# A minibinder interface with an algal chalcone isomerase domain

The target was a chalcone isomerase domain-containing protein from *Emiliania huxleyi*.

Target sequence: MGGGTRYKYGAVKVYAVGVYLDSGGVATLKRSGKRGQALFDAVSGSRTAKTLLLRFHRSVGGKAVVDALRDALKGVSKPLVERFEAALKAVLGESVARGAQLYLTCKADSLYVSDAAAPGQTVGGKGLCLALFGVYLGKQPVSQAVKDGFEAGFAALAA

Starting binder: QKSDRTMIGVVKAESDMTVEESREFFENAARQIFGPGVDPENLEIELVQLTDDGDYKTFTWIAKYRQ

Every structure and effect described here was computed rather than measured.

## The second strand and the helix

The first design carried Val48Ile, at a binder strand position that rested on the target's helical Ala152 and Ala156. The mutation had a neutral influence on predicted binding, and the starting binder remained the incumbent. Isoleucine met the same alanines, so its extra carbon apparently added little.

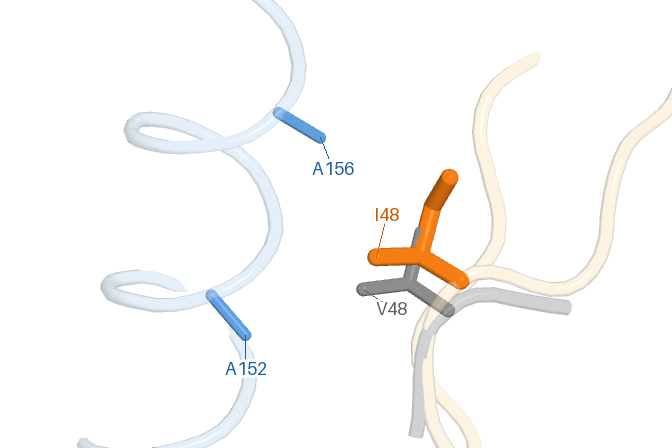
Val48Ile beside target Ala152 and Ala156, with the old side chain gray, the new one orange and target residues blue. Only one of the repeated predictions is pictured each time, with dashes for its possible hydrogen bonds; the text follows the consensus of the predictions, so the two can differ.

Met7His/Met17Phe/Phe25Val/Ile33Arg came next. Met7 had grazed target Tyr20, and Met17 had touched target Tyr15. In the binder's helix, Phe25 had covered target Val17, Leu53 and Arg55, and Ile33 target Leu21 and Thr51. Predicted affinity declined for this variant. Phe17 found no steady partner, Val25 lost target Val17 and Leu53, and Arg33 hydrogen-bonded to target Thr51 but left Leu21. Reduced nonpolar packing was a plausible cause.

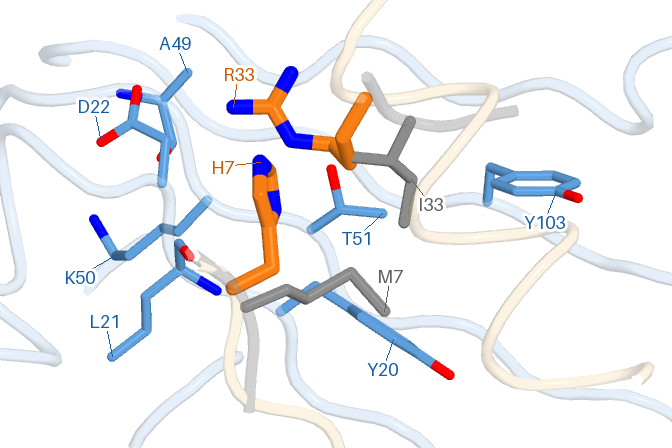
Ile33Arg and Met7His near target Tyr20, Leu21, Asp22 and Thr51.

## Around position 9 of the first strand

In Gly9Pro/Met17Pro/Phe34Val/Lys64Leu, only Met17, against target Tyr15, had made a steady contact beforehand. Relative to the incumbent, the mutations made the predicted interaction far weaker. The complex could not be modelled reliably. Proline lacks a backbone NH and may have disrupted the first strand, though no single mutation could be blamed.

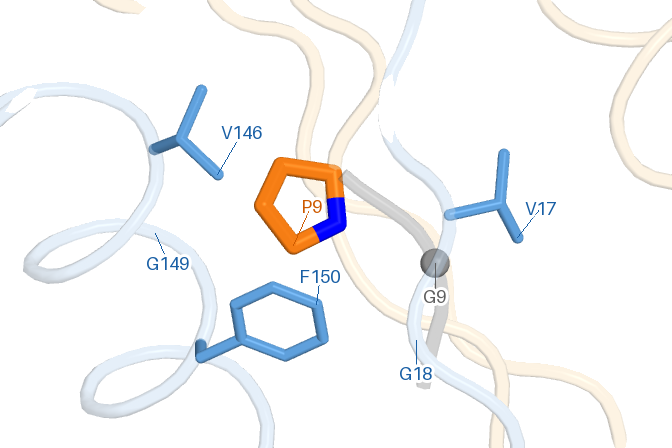
Gly9Pro laid onto the earlier pose, near target Val17, Gly18 and Phe150.

Gly9Ile changed that glycine, which had no lasting target contact, on its own. The binder was then predicted to bind much less tightly. Ile9 only brushed target Tyr20. A side chain here may have hindered the strand's close approach, which would also fit the proline variant.

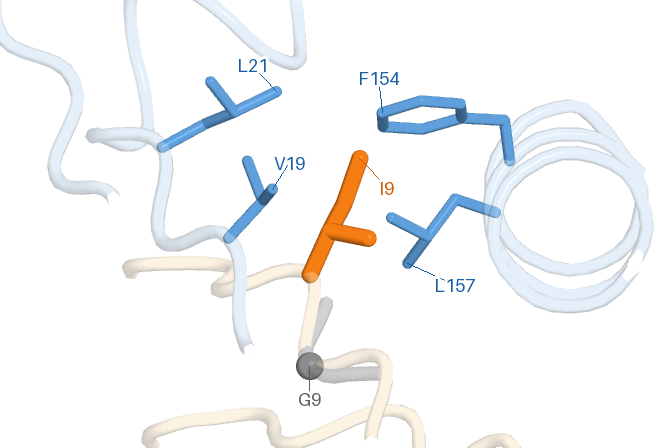
Gly9Ile, with the old binder laid onto the new pose, near target Val19, Leu21 and Phe154.

## The helix and its neighboring strands

Phe25Arg replaced the ring lying on target Val17, Leu53 and Arg55. Predicted binding was preserved, and the incumbent stood. Arg25 sat near the like charges of target Arg55 and Arg98, but the binder shifted, and its Ile8 and Val10 formed backbone hydrogen bonds with target Val19 and Val17. This strand pairing may have offset the repulsion.

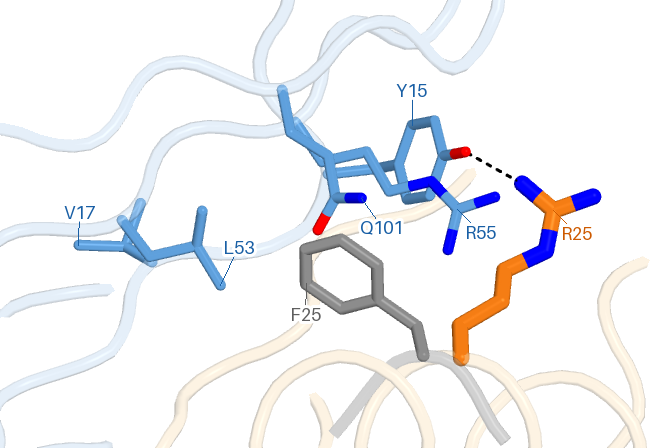
Phe25Arg among target Val17, Leu53 and Arg55.

Ser3Val/Ala13Leu/Ala29Val/Gln32Glu followed. Ser3 had lacked a partner, Ala13 had skimmed target Tyr15, Ala29 had skimmed target Leu53 and Tyr103, and Gln32 had leaned on that tyrosine. The set strongly disfavored predicted binding. Yet Leu13 packed on target Ala16 and His57, Val29 packed on target Tyr20 and Leu53, and Glu32 hydrogen-bonded to target Tyr103. These contacts did not explain the loss.

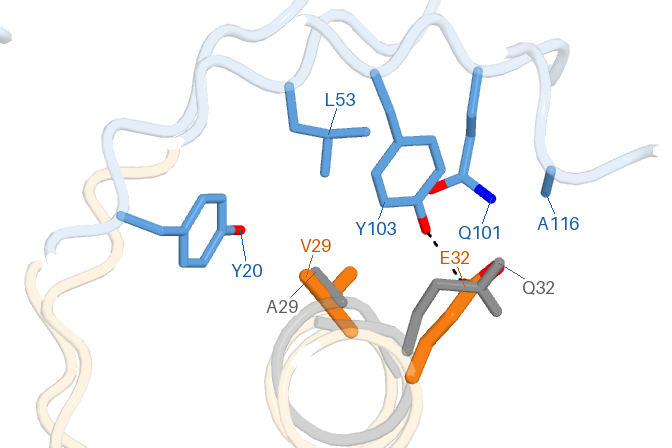
Gln32Glu and Ala29Val near target Tyr20, Leu53 and Tyr103.

Before Glu14Lys/Phe26Leu/Tyr56His/Ile62Ala, Glu14 had lightly touched target Lys13 and His57, Tyr56 had grazed the same lysine, and Phe26 had no steady partner. Ile62 had packed on target Gly153 and Leu157. The variant's computed affinity fell. Despite new strand pairing, Ala62 lost target Gly153, and the binder's helix lost its packing on target Leu53 and Thr51. Thinner packing, or placing Lys14 near target Arg58, may have been responsible.

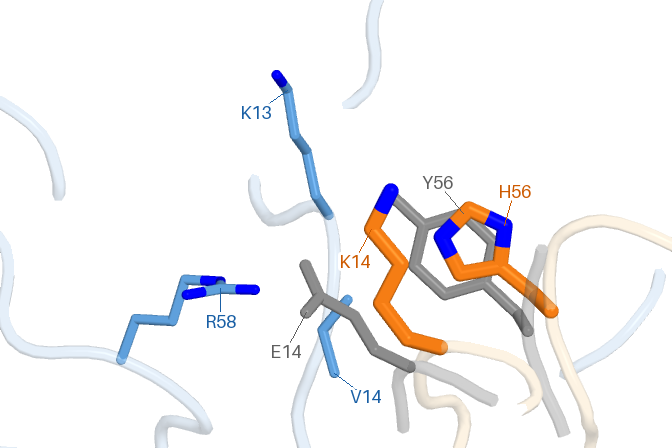
Glu14Lys and Tyr56His near target Lys13, Val14 and Arg58.

Met7Lys/Val11Ala/Phe25Gln/Ile62Val altered two residues in slight contact with target Tyr20 and Val17, respectively, along with Phe25 on the target's sheet and Ile62 on its helix. The modelled interaction became far weaker than the incumbent's. Lys7 packed on target Tyr20 and Val62 kept isoleucine's partners, while Gln25 retained only target Arg55. Since Phe25Arg had been tolerated, losing the ring was not a sufficient explanation.

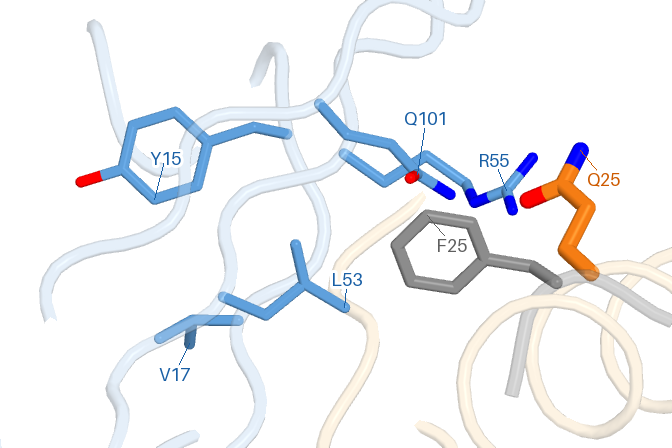
Phe25Gln beside target Val17, Leu53 and Arg55.

Phe34Lys changed a helix residue with no stable target contact. The binder was predicted to bind about as tightly, and the mutation was not kept. Lys34 formed a salt bridge with target Asp22, but such pairs often gain little because both charges must shed water.

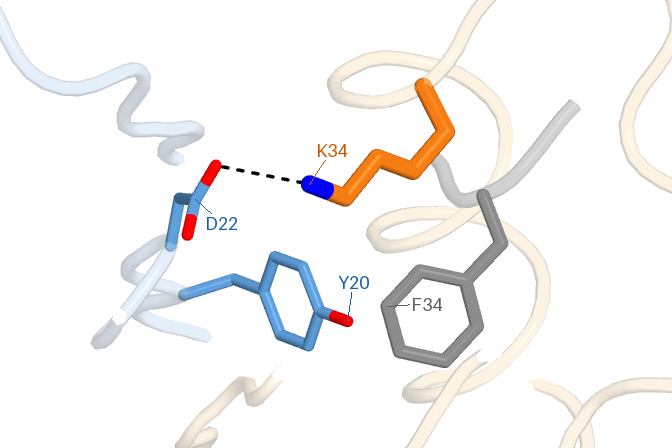
Phe34Lys near target Tyr20 and Asp22.

Arg5Lys/Ala13Gly/Glu14Asp/Thr60Ser involved three residues that had loosely touched target Ser23, Tyr15, and Lys13 and His57, respectively. Thr60 had hydrogen-bonded to the backbone of target Gly149. Computed binding was maintained, leaving the incumbent in place. Ser60 kept that bond, suggesting that a hydroxyl sufficed. Asp14 formed a salt bridge with target Arg58, and the shifted binder paired with target Val17 and Val19, without net benefit.

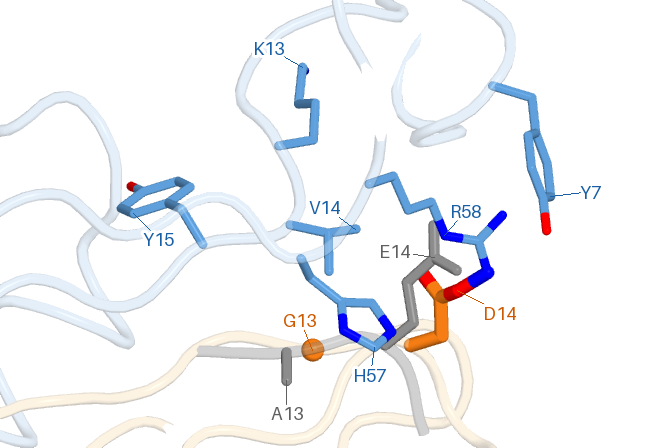
Glu14Asp and Ala13Gly near target Val14, Tyr15, His57 and Arg58.

## The first strand along the target's sheet

Ile8Leu altered a residue packed against target Phe150, Gly153, Phe154 and Leu157. The mutation favored predicted binding, and this design became the incumbent. Leu8 added packing and backbone hydrogen bonding with target Leu21, while binder Phe25 gained a backbone-mediated hydrogen bond with target Tyr20. Moving the side-chain branch away from the backbone may have let the strand settle against the target's sheet.

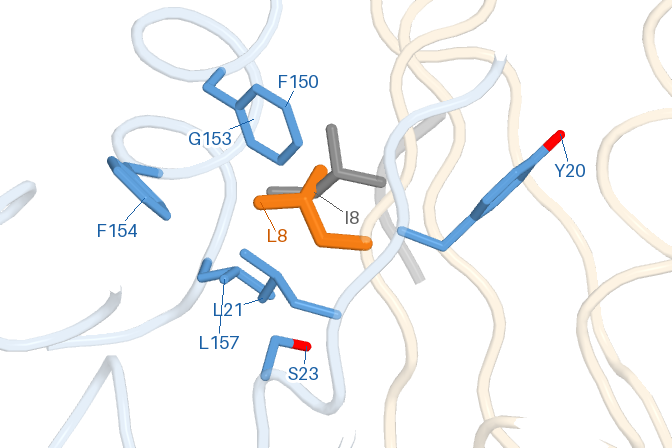
Ile8Leu among target Leu21, Phe150, Gly153, Phe154 and Leu157.

Val11Leu/Glu14Phe/Phe26Met/Asn28Arg was built on that incumbent, in which Val11 and Phe26 packed on target Tyr20. Glu14 had paired with target Tyr15 and hydrogen-bonded to target His57, and Asn28 had hydrogen-bonded to target Tyr103. Predicted affinity improved, and all four mutations were carried forward. Phe14 packed on target Tyr15 and His57, Met26 stayed on target Tyr20, Leu11 lightly touched the target's sheet, and Arg28 hydrogen-bonded to target Gln101. Binder Glu21 also gained a salt bridge with target Arg55. Aromatic packing may have helped, but no mutation's share was isolated.

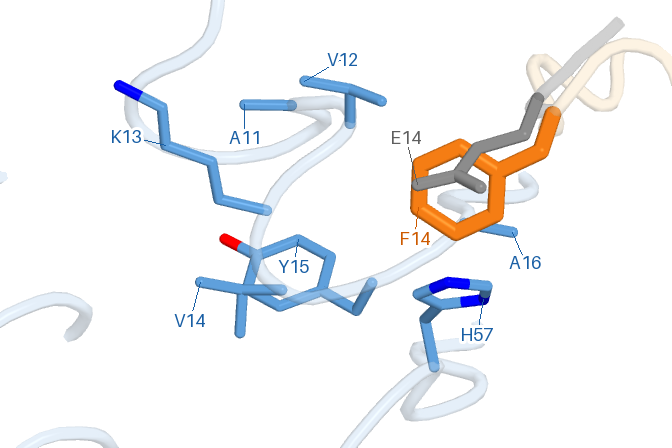
Glu14Phe near target Val14, Tyr15 and His57.

Leu11Trp enlarged the residue that had skimmed target Ala16, Val17, Gly18, Tyr20 and Leu53. It made the predicted interaction far weaker than the new incumbent's. Trp11 packed on all of them, but the binder moved, losing the salt bridge from Arg5 to target Asp22 and hydrogen bonds from Thr6 to target Ser23. The indole probably levered the strand out of position.

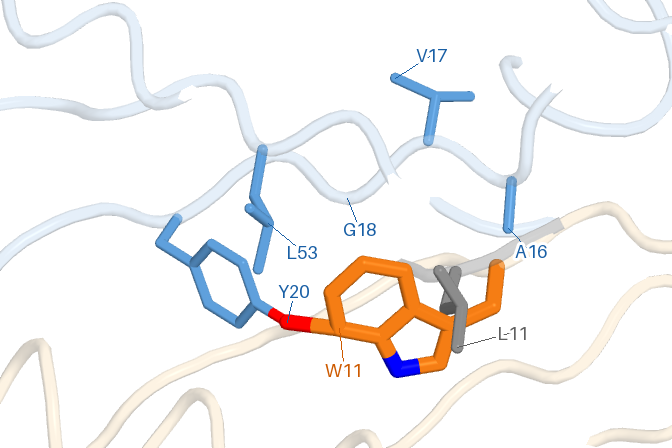
Leu11Trp against target Ala16, Val17, Gly18, Tyr20 and Leu53.

Arg5Tyr/Phe14Met/Phe25Met/Asp53Asn replaced the salt-bridge partner of target Asp22, the ring on target Tyr15 and His57, and the ring on target Leu53, Arg55 and Gln101. Asp53 had made no steady contact. The binder was expected to bind much less tightly. Tyr5 only grazed target Ser23, Met14 left target Tyr15, and Met25 left target Gln101. Binder Thr6 and Met7 also lost hydrogen bonds to target Ser23, so the strand may have loosened at both ends.

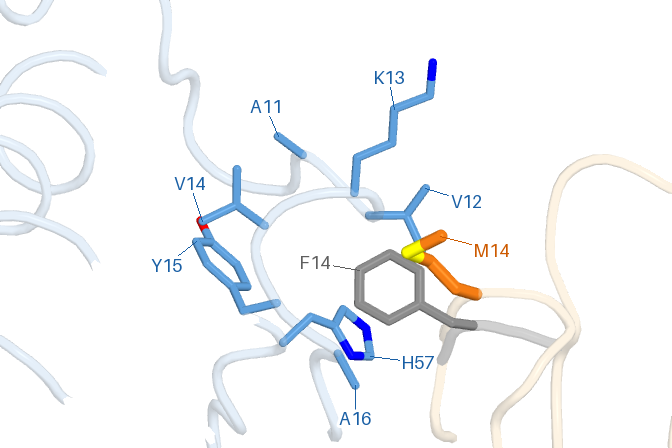
Phe14Met near target Val12, Lys13, Tyr15 and His57.

Leu8Asn put a polar group where leucine had packed on the target's helix and paired with target Leu21. Predicted binding was preserved, and the incumbent kept Leu8. Asn8 retained the backbone pairing and touched target Leu157, while binder Val10 moved onto target Gly153 and Phe154. Asparagine, like leucine, branches beyond the beta carbon, so shape and pairing may have mattered more than hydrophobicity.

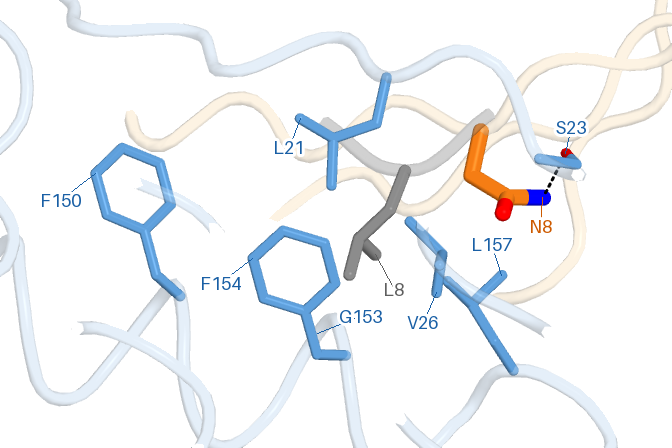
Leu8Asn among target Leu21, Phe150, Phe154 and Leu157.

## The helix near target Thr51

Ile33Trp changed a residue nestled among target Tyr20, Leu21, Asp22, Ala49 and Thr51. The mutation strongly disfavored predicted binding. Trp33 hydrogen-bonded to target Thr51 and reached Thr105, but abandoned target Tyr20, Leu21 and Asp22, and binder Thr6 and Met7 lost hydrogen bonds to target Ser23. Like arginine earlier, tryptophan was probably too large for this site.

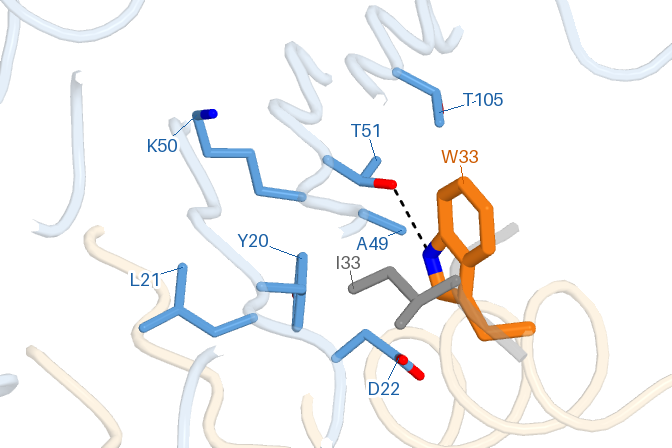
Ile33Trp near target Tyr20, Leu21, Ala49, Thr51 and Thr105.

## What the target asks of a binder

The best design was Ile8Leu/Val11Leu/Glu14Phe/Phe26Met/Asn28Arg, with a confidently modelled interface and far better predicted binding than the start.

Final binder: QKSDRTMLGVLKAFSDMTVEESREFMERAARQIFGPGVDPENLEIELVQLTDDGDYKTFTWIAKYRQ

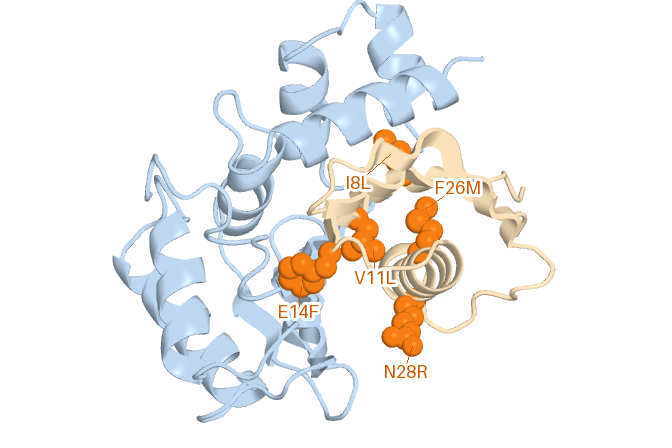
The final complex, with the target pale blue, the binder pale orange and the mutated side chains as orange spheres.

The predictions favored a binder strand extending the target's sheet, with Thr6, Leu8, Val10 and Lys12 pairing with target Ser23, Leu21, Val19 and Val17. Along it, they favored glycine at position 9, leucine or asparagine at 8, and a moderate aliphatic residue at 11. Arg5 beside target Asp22 and Phe14 against target Tyr15 and His57 held the ends, though neither was tested alone.

On the binder's helix, the favored design placed compact Ile33 near target Thr51, Met26 and Ala29 on target Tyr20, and Phe25 over target Leu53 and Arg55, with Glu21 and Arg28 adding polar contacts. Against the target's helix it offered aliphatic residues at 10, 48 and 62 and a hydroxyl at 60.

The predictions argued against isoleucine at 9 and tryptophan at 11 or 33. Added contacts or salt bridges did not by themselves ensure a gain, and bulk that disturbed the paired strand was best avoided.